The target is a structural protein from an unclassified member of the Caudoviricetes, the tailed bacteriophages. The sequence used here may be just one domain of it.

Target sequence: MKRIATTNKNNIWYDYLIFKVGDAISHLSRDWINVSGSNSEPNNSSSDWVSTSQNSSSLKETIAATEDQTVIELTTDPDSVEVFINQAYQIEEIDYTYLDGTITMTNTLYEGDIINVRKF

The binder is a nanobody, numbered sequentially along its chain rather than by an antibody scheme.

Starting design: EVQLVESGGGLVQAGGSLRLFCAASGFLLSNNNAAWLRQAPGKRREWVALIYSGGTIRYADSVKDRFTISRDNAKNTVSLQMNSLKPEDTAIYFCARGADYRRTLWGQGTQVTVSS

Predicted structure:
């Protein structure tokens, strides 16, 4: 019995997955919505998928904090960032510093805090 | 109950000066880091002047030597003296407290418009 791979935390596409219309997946740095119920590789030529988001994931990150965390390593090295903790705007040079892909918080975070980073 | 209120904005000619004021109620500014930030139309919000609870002061490069932040602990206010104003200084200016990352406190802002 072939199962949907529901433990895919990164939402990564694999050719053995089973999709239905409306299911979403990430592939080739884009988000795709299944429109057919079939599983070809998501790309601009696929009749099974339409892209729902263009490059928006490369311009922001959402991270769940761990207890006592102060350092946040981004997956890219943007020139600048805007940081939000539980949707509250943070003031650079007061609430955090940023250098070369690394955010350092002035105060420790709690497990469960949601870090939203906008990259520029 | 806890709030910041900015005042002192207005229209000024290039080369002129303005002084902004930020009054705090419900908490002591002396125990907190405070900042002036600004946001011009179509631009990101940016800090321009910082004063830490210990008294250390920092300025953004774009305003250094033209702007002066000061704190009056007796009046529970922070002010921003802005000299040699340029059209690119046109923005809404916000006073903010940054002592608690979960409760960044802002005023409503005060408009500064510098005409050429």
């Amino acid at each position: 019995m072939k199962r949907i791979a529901t433990t895919n935390k990164n939402n990564i596409w694999y050719d053995y997955l089973i999709f239905k219309v409306g299911d979403a997946i990430s592939h080739l740095s884009r988000d795709w919505i299944n429109v057919s119920g079939s599983n070809s590789e998501p790309n601009n030529s696929s009749s099974d998928w339409v892209s729902t988001s263009q490059n928006s994931s490369s311009l922001k990150e959402t991270i769940a904090a761990t207890e006592d965390q102060t350092v946040i390593e981004l997956t890219t090295d943007p020139d600048s960032v805007e940081v939000f903790i539980n949707q509250a705007y943070q003031i650079e040079e007061i609430d955090y510093t940023y250098l070369d892909g690394t955010i350092t918080m002035t105060n420790t975070l709690y497990e469960g805090d949601i870090i939203n980073v906008r990259k520029f | 109950e806890v709030q910041l209120v900015e005042s002192g904005g207005g229209l000024v000619q290039a080369g002129g000066s303005l002084r902004l004021f930020c009054a705090a109620s419900g908490f002591l500014l002396s125990n907190n880091n405070a900042a002036w930030l600004r946001q011009a139309p179509g631009k990101r919000r940016e800090w321009v002047a910082l004063i830490y609870s210990g008294g250390t002061i920092r300025y953004a490069d774009s305003v250094k030597d033209r702007f002066t932040i000061s704190r009056d602990n007796a009046k529970n206010t922070v002010s921003l003296q802005m000299n040699s104003l340029k059209p690119e200084d046109t923005a809404i200016y916000f006073c903010a407290r940054g002592a608690d990352y979960r409760r960044t406190l802002w005023g409503q802002g005060t408009q500064v418009t510098v005409s050429s």

The site centers on a target loop where Tyr89, Ile91 and Ile94 lie among the acidic Glu92, Glu93 and Asp95. Nearby are the loop residues Asn107 and Tyr110, and the strand residues Ser80, Glu82, Asp113 and Phe120. All structures and binding changes below are computational predictions, not observations. Each trial alters the working design, meaning the best one so far.

## Trial 1: position 98

The change p.Gly98Lys, in CDR3, is predicted to strengthen binding. Glycine only grazes the target's Ile91, Ile94 and Asp95. Lysine lies against them, forms a salt bridge with Asp95 and hydrogen-bonds to the backbone of Tyr89. Its hydrocarbon stem and charged tip plausibly suit this mixed hydrophobic and acidic patch. Although binder Arg44 loses its salt bridge to target Glu82, the variant becomes the working design.

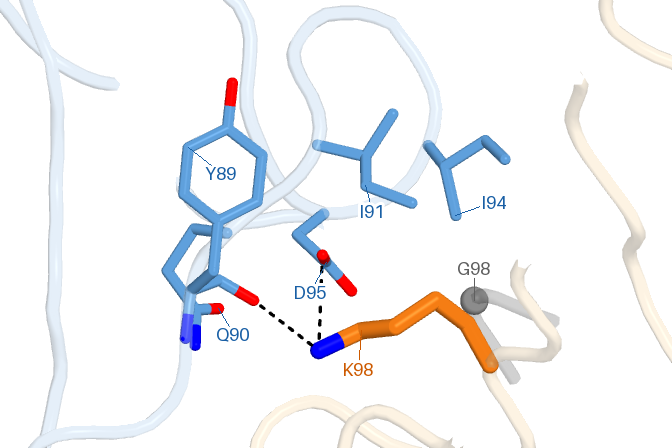
The change p.Gly98Lys near Tyr89, Ile91, Ile94 and Asp95, with the old side chain gray, the new one orange and target residues blue. Dashes in these pictures mark polar contacts in a single prediction; only those that persist from model to model count as bonds in the text.

## Trial 2: position 101

With p.Tyr101Phe, computed binding goes down sharply. This CDR3 tyrosine rests against the target's Ile85 and Leu109 and hydrogen-bonds to Asp113. Phenylalanine keeps the ring but lacks the hydroxyl, suggesting that the polar group matters. The variant cannot be placed reliably, so this remains an inference, and tyrosine stays.

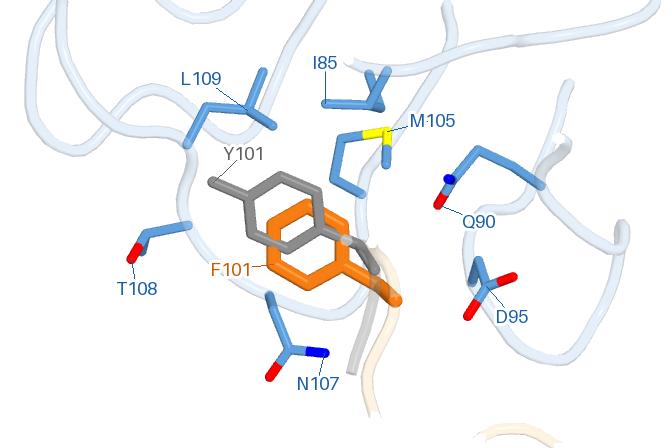
The change p.Tyr101Phe, with target Ile85, Gln90, Asn107 and Leu109.

## Trial 3: position 58

The CDR2 change p.Arg58Lys is predicted to be tolerated, leaving binding about the same. Arginine has no consistent target contact in the current working design, whereas lysine forms a salt bridge with target Glu93. Exposed ion pairs compete with water, which may explain why this brings no clear gain. Arginine is retained.

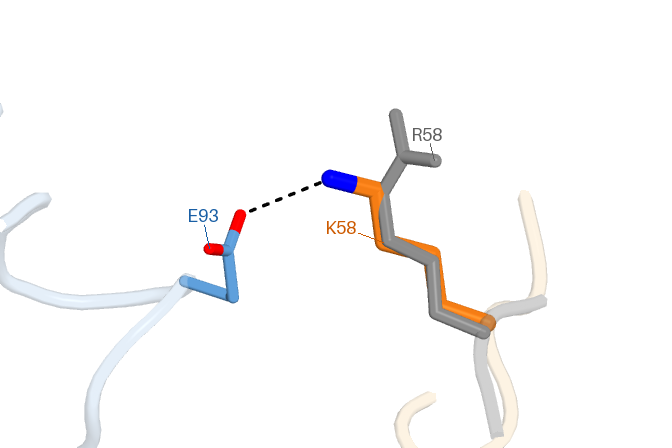
The change p.Arg58Lys beside target Glu93.

## Trial 4: position 102

In CDR3, p.Arg102His is computed to be highly unfavorable. Arginine only brushes the target's Ala88 and Tyr110. Histidine meets Ile85 and Leu109, and its backbone hydrogen-bonds to Gln90. However, the binder shifts, and its Lys98 loses contact with target Tyr89, Ile91 and Ile94. The new contacts apparently fail to repay that loss, and the change is dropped.

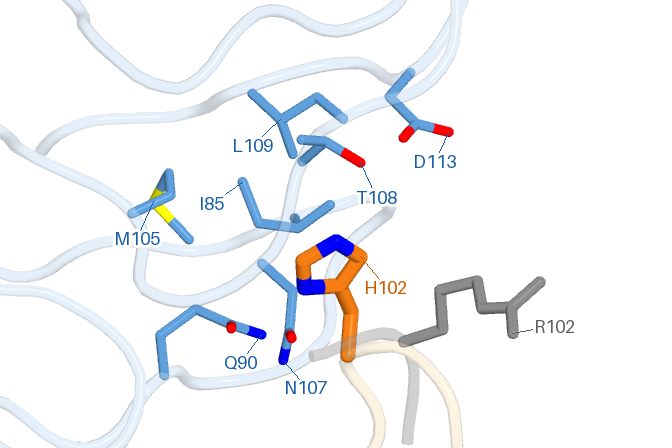
The change p.Arg102His, with target Ile85, Gln90, Leu109 and Asp113.

## Trial 5: position 33

The p.Asn33Val variant is a much poorer predicted binder. Asparagine, in CDR1, sits against the target's Ile94. Valine might seem a natural partner for isoleucine, yet no dependable binding arrangement emerges. Its branched, nonpolar side chain may fit this spot badly, but the contacts cannot settle the matter. Asparagine remains.

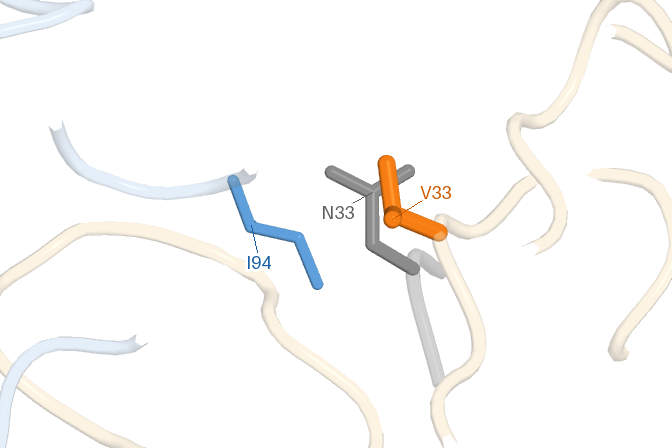
The change p.Asn33Val next to target Ile94.

## Trial 6: position 29

Also in CDR1, p.Leu29Ser is predicted to be advantageous. Neither residue makes lasting contact with the target, so any effect is probably indirect, perhaps through the shape of the loop.

The binder settles into a different position. Its Leu37 moves from target Tyr89 to Ile91, its Trp47 gains a hydrogen bond to the backbone of Glu92, and its Tyr101 reaches Asn107. Meanwhile, binder Tyr52 leaves Ile94, and Lys98 gives up its bond to Tyr89. The working design now carries Ser29 along with Lys98.

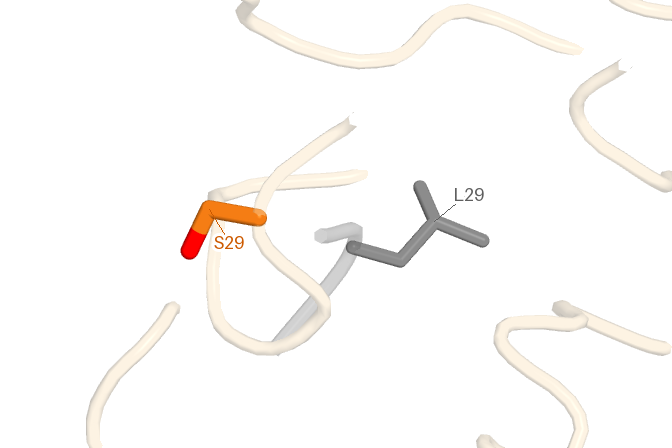
The change p.Leu29Ser, with the old binder laid onto the new pose and no target residue near enough to draw.

## Trial 7: position 102

The change p.Arg102Ile is predicted to weaken binding. In the updated working design, this arginine lies against the target's Tyr110 and forms a salt bridge with Asp113. Isoleucine instead touches Ile85 and Asn86, with a backbone hydrogen bond to Gln90, as the binder shifts. Losing the ion pair probably contributes to the decline, and arginine is kept.

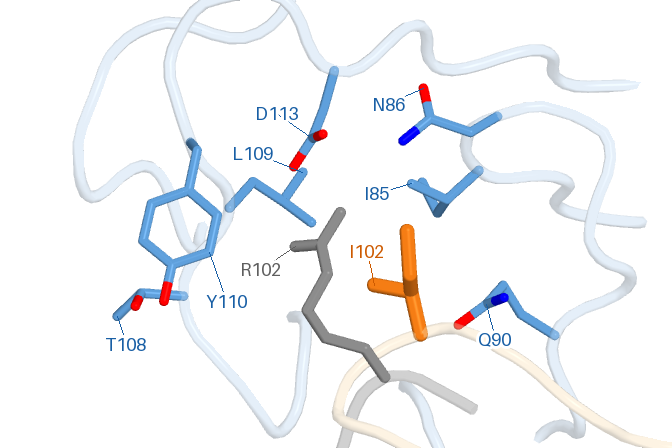
The change p.Arg102Ile, with target Ile85, Asn86, Gln90, Tyr110 and Asp113.

## Trial 8: position 50

Computed binding goes down steeply with p.Leu50Glu. This CDR2 leucine nestles against the target's Glu93 and Ile94, while the glutamate variant has no trustworthy modelled position. The likely problem is that the change removes hydrophobic surface and puts a negative charge beside an acidic loop. Leucine stays.

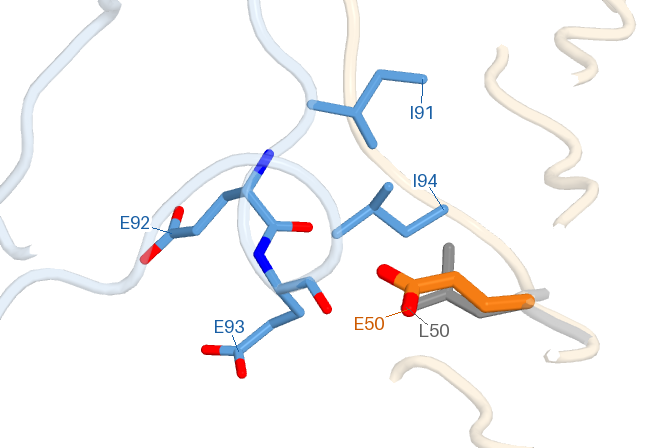
The p.Leu50Glu variant laid onto the earlier design's pose, with target Ile91, Glu92, Glu93 and Ile94.

## Trial 9: position 58

The change p.Arg58Tyr is predicted to be severely damaging. Arginine now lies along the target's Glu93 and forms a salt bridge with it. Tyrosine cannot supply that charge, and the modelled complex becomes uncertain. Since lysine is tolerated in the earlier background, this position appears to favor a flexible, positive side chain. The working design is unchanged.

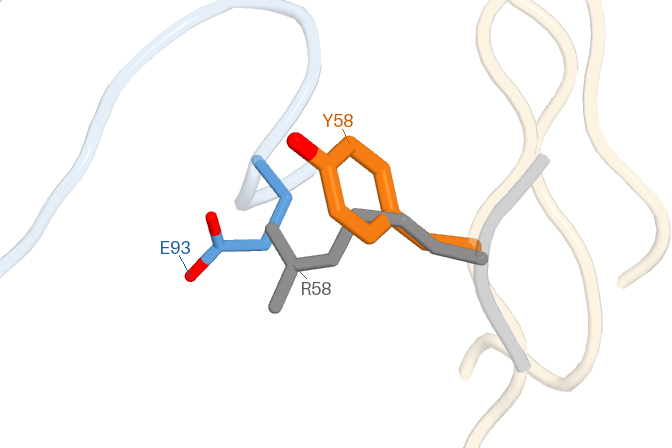
The change p.Arg58Tyr beside target Glu93.

## Trial 10: position 33

Here p.Asn33Lys is predicted to weaken binding greatly. Like asparagine, lysine touches the target's Ile94, but the binder moves. Its Trp47 loses the hydrogen bond to the Glu92 backbone, and its Leu50 parts from Glu93. Taken with valine, this suggests a need for a compact polar residue, even on an acidic target. Asparagine is retained.

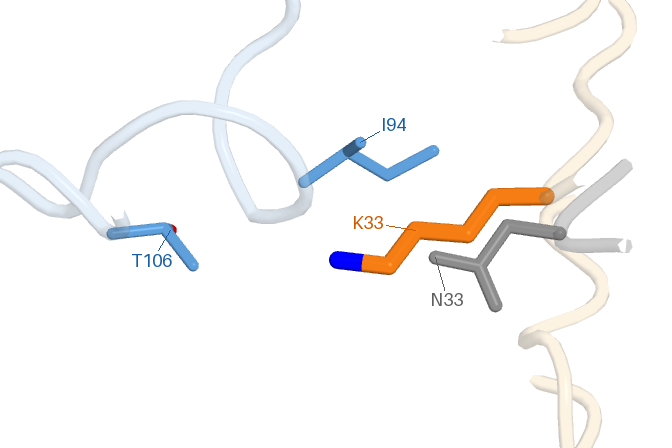
The change p.Asn33Lys, with target Ile94 and Thr106.

## Trial 11: position 52

The CDR2 change p.Tyr52His is computed to be unfavorable. Both residues hydrogen-bond to the backbone of target Glu93, but with histidine, binder Trp47 loses its bond to the Glu92 backbone. The larger tyrosine may hold this part of the interface in better alignment, and it stays.

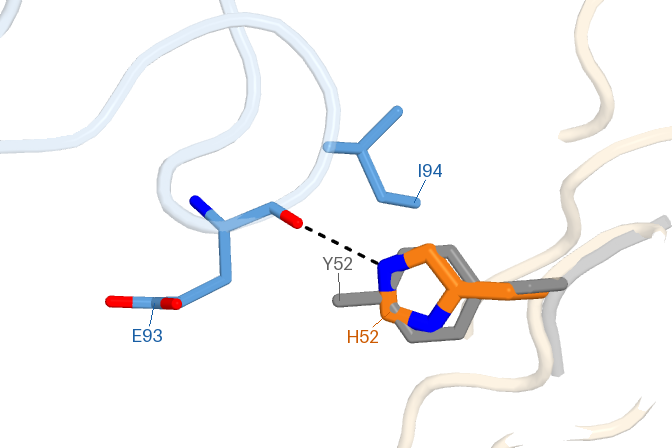
The change p.Tyr52His, with target Glu93 and Ile94.

## Trial 12: position 98

With p.Lys98Trp, the nanobody is a far poorer predicted binder. Lysine leans on the target's Ile94 and pairs with Asp95, whereas the tryptophan variant finds no convincing placement. A bulky neutral ring cannot form the salt bridge and may crowd the loop. Lysine's advantage over glycine therefore seems to involve more than filling space, and it is kept.

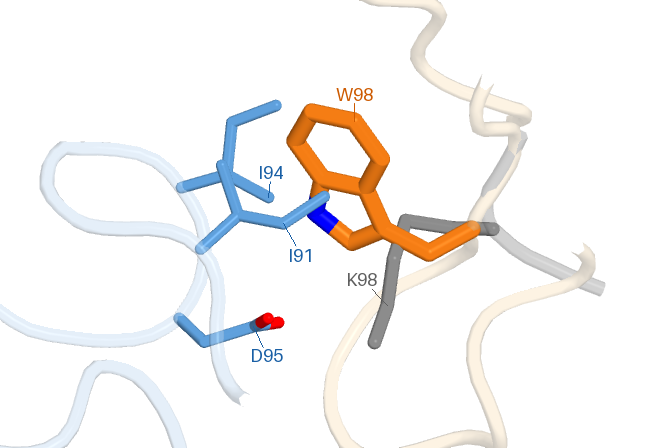
The p.Lys98Trp variant laid onto the earlier design's pose, with target Ile91, Ile94 and Asp95.

## Trial 13: position 52

The change p.Tyr52Glu is predicted to be very damaging. Tyrosine's hydrogen bond to the backbone of target Glu93 disappears, and glutamate makes no stable contact. Binder Arg58 picks up a bond to that backbone, but Trp47 again loses its bond to Glu92. Charge repulsion could explain why glutamate fares worse than histidine. Tyrosine remains.

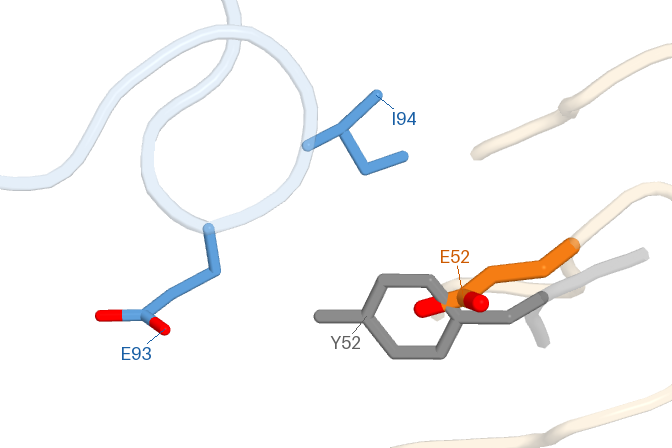
The change p.Tyr52Glu, with target Glu93 and Ile94.

## Trial 14: position 104

In CDR3, p.Thr104Tyr sends computed binding down substantially. Threonine only skims the target's Ile91 and Asp95, while tyrosine presses against both and hydrogen-bonds to Asp95. Yet the binder shifts, separating its Leu37 from Ile91, its Arg45 from Tyr89 and its Lys98 from Ile94. Despite gains elsewhere, the large ring seems to displace more useful contacts than it supplies. Threonine stays.

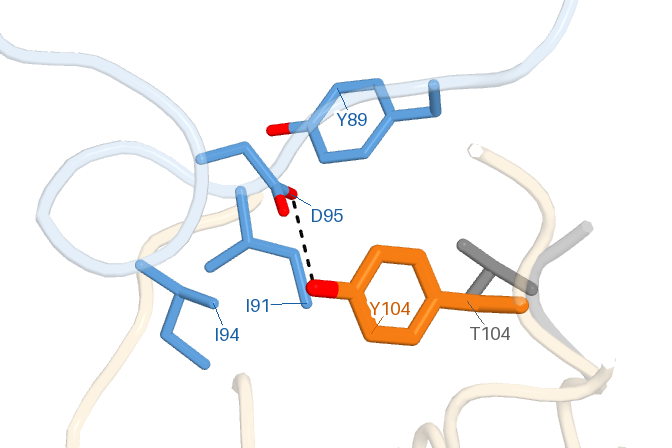
The change p.Thr104Tyr, with the old binder laid onto the new pose and target Tyr89, Ile91, Ile94 and Asp95.

## Trial 15: position 102

The change p.Arg102Lys is predicted to weaken binding. Lysine preserves both the contact with target Tyr110 and the salt bridge with Asp113, so the contacts do not explain the result. Arginine's flat guanidinium group may suit these partners better. With histidine and isoleucine also disfavored, arginine is retained.

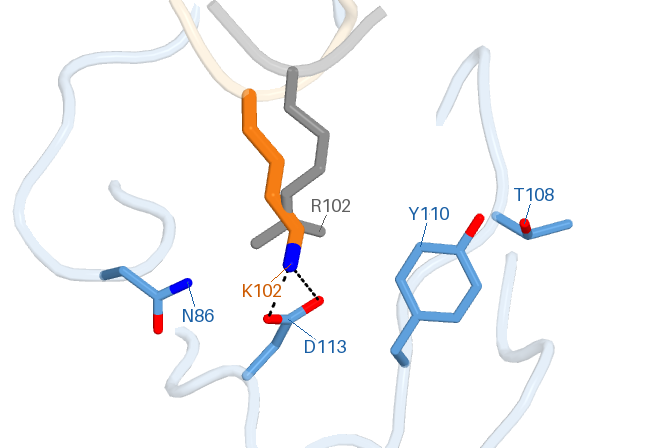
The change p.Arg102Lys, with target Asn86, Thr108, Tyr110 and Asp113.

## Trial 16: position 28

The CDR1 change p.Leu28Ile is computed to be unfavorable. Neither isomer is in regular contact with the target, but the binder repositions. Its Tyr101 trades target Asn107 for Ile85, and its Arg102 loses the salt bridge with Asp113. Altered branching may reshape CDR1 and so disturb distant contacts. Leucine is kept.

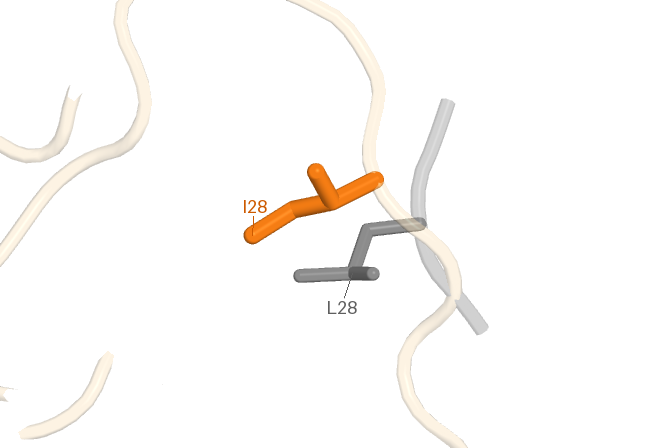
The change p.Leu28Ile, with no target residue close enough to show.

## The resulting design

The best design overall carries p.Leu29Ser + p.Gly98Lys. It is a much better predicted binder than the starting nanobody, and its interface is modelled with confidence.

Final sequence: EVQLVESGGGLVQAGGSLRLFCAASGFLSSNNNAAWLRQAPGKRREWVALIYSGGTIRYADSVKDRFTISRDNAKNTVSLQMNSLKPEDTAIYFCARKADYRRTLWGQGTQVTVSS

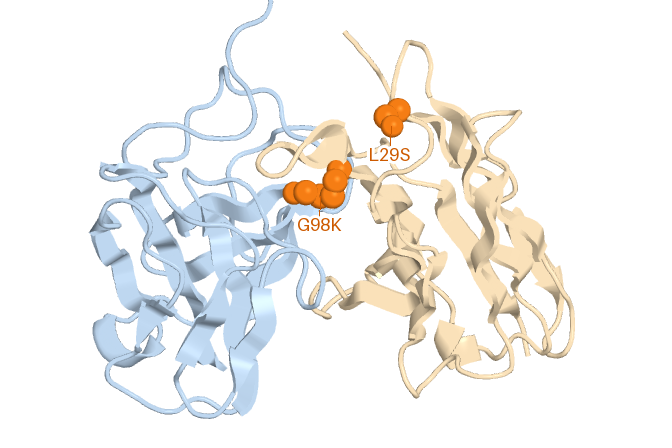
The whole final complex, with the target pale blue, the binder pale orange and the side chains changed by p.Leu29Ser + p.Gly98Lys as orange spheres.

## What the target wants

The predictions favor positive side chains placed opposite particular target acids: Lys98 at Asp95, Arg58 (or possibly lysine) at Glu93, and specifically Arg102 at Asp113 and Tyr110. Around the target's Glu93 and Ile94, they favor a hydrophobic Leu50, a compact polar Asn33 and a hydrogen-bonding Tyr52. Tyrosine is also preferred at binder position 101, which ends up against target Asn107.

The nanobody framework supplies much of the remaining interface, though no trial varies it. Its Leu37, Arg45 and Trp106 cover the target's Tyr89 and Ile91, Trp47 holds Glu92 and Glu93, and Arg44 meets Ser80, Glu82 and Phe120. Away from the contact surface, the predictions favor Ser29 and Leu28, probably for how they position the binder.

They argue against acidic residues at binder positions 50 and 52, large aromatic rings at 58, 98 and 104, and extra contacts that come at the cost of the existing fit around the target's acidic loop.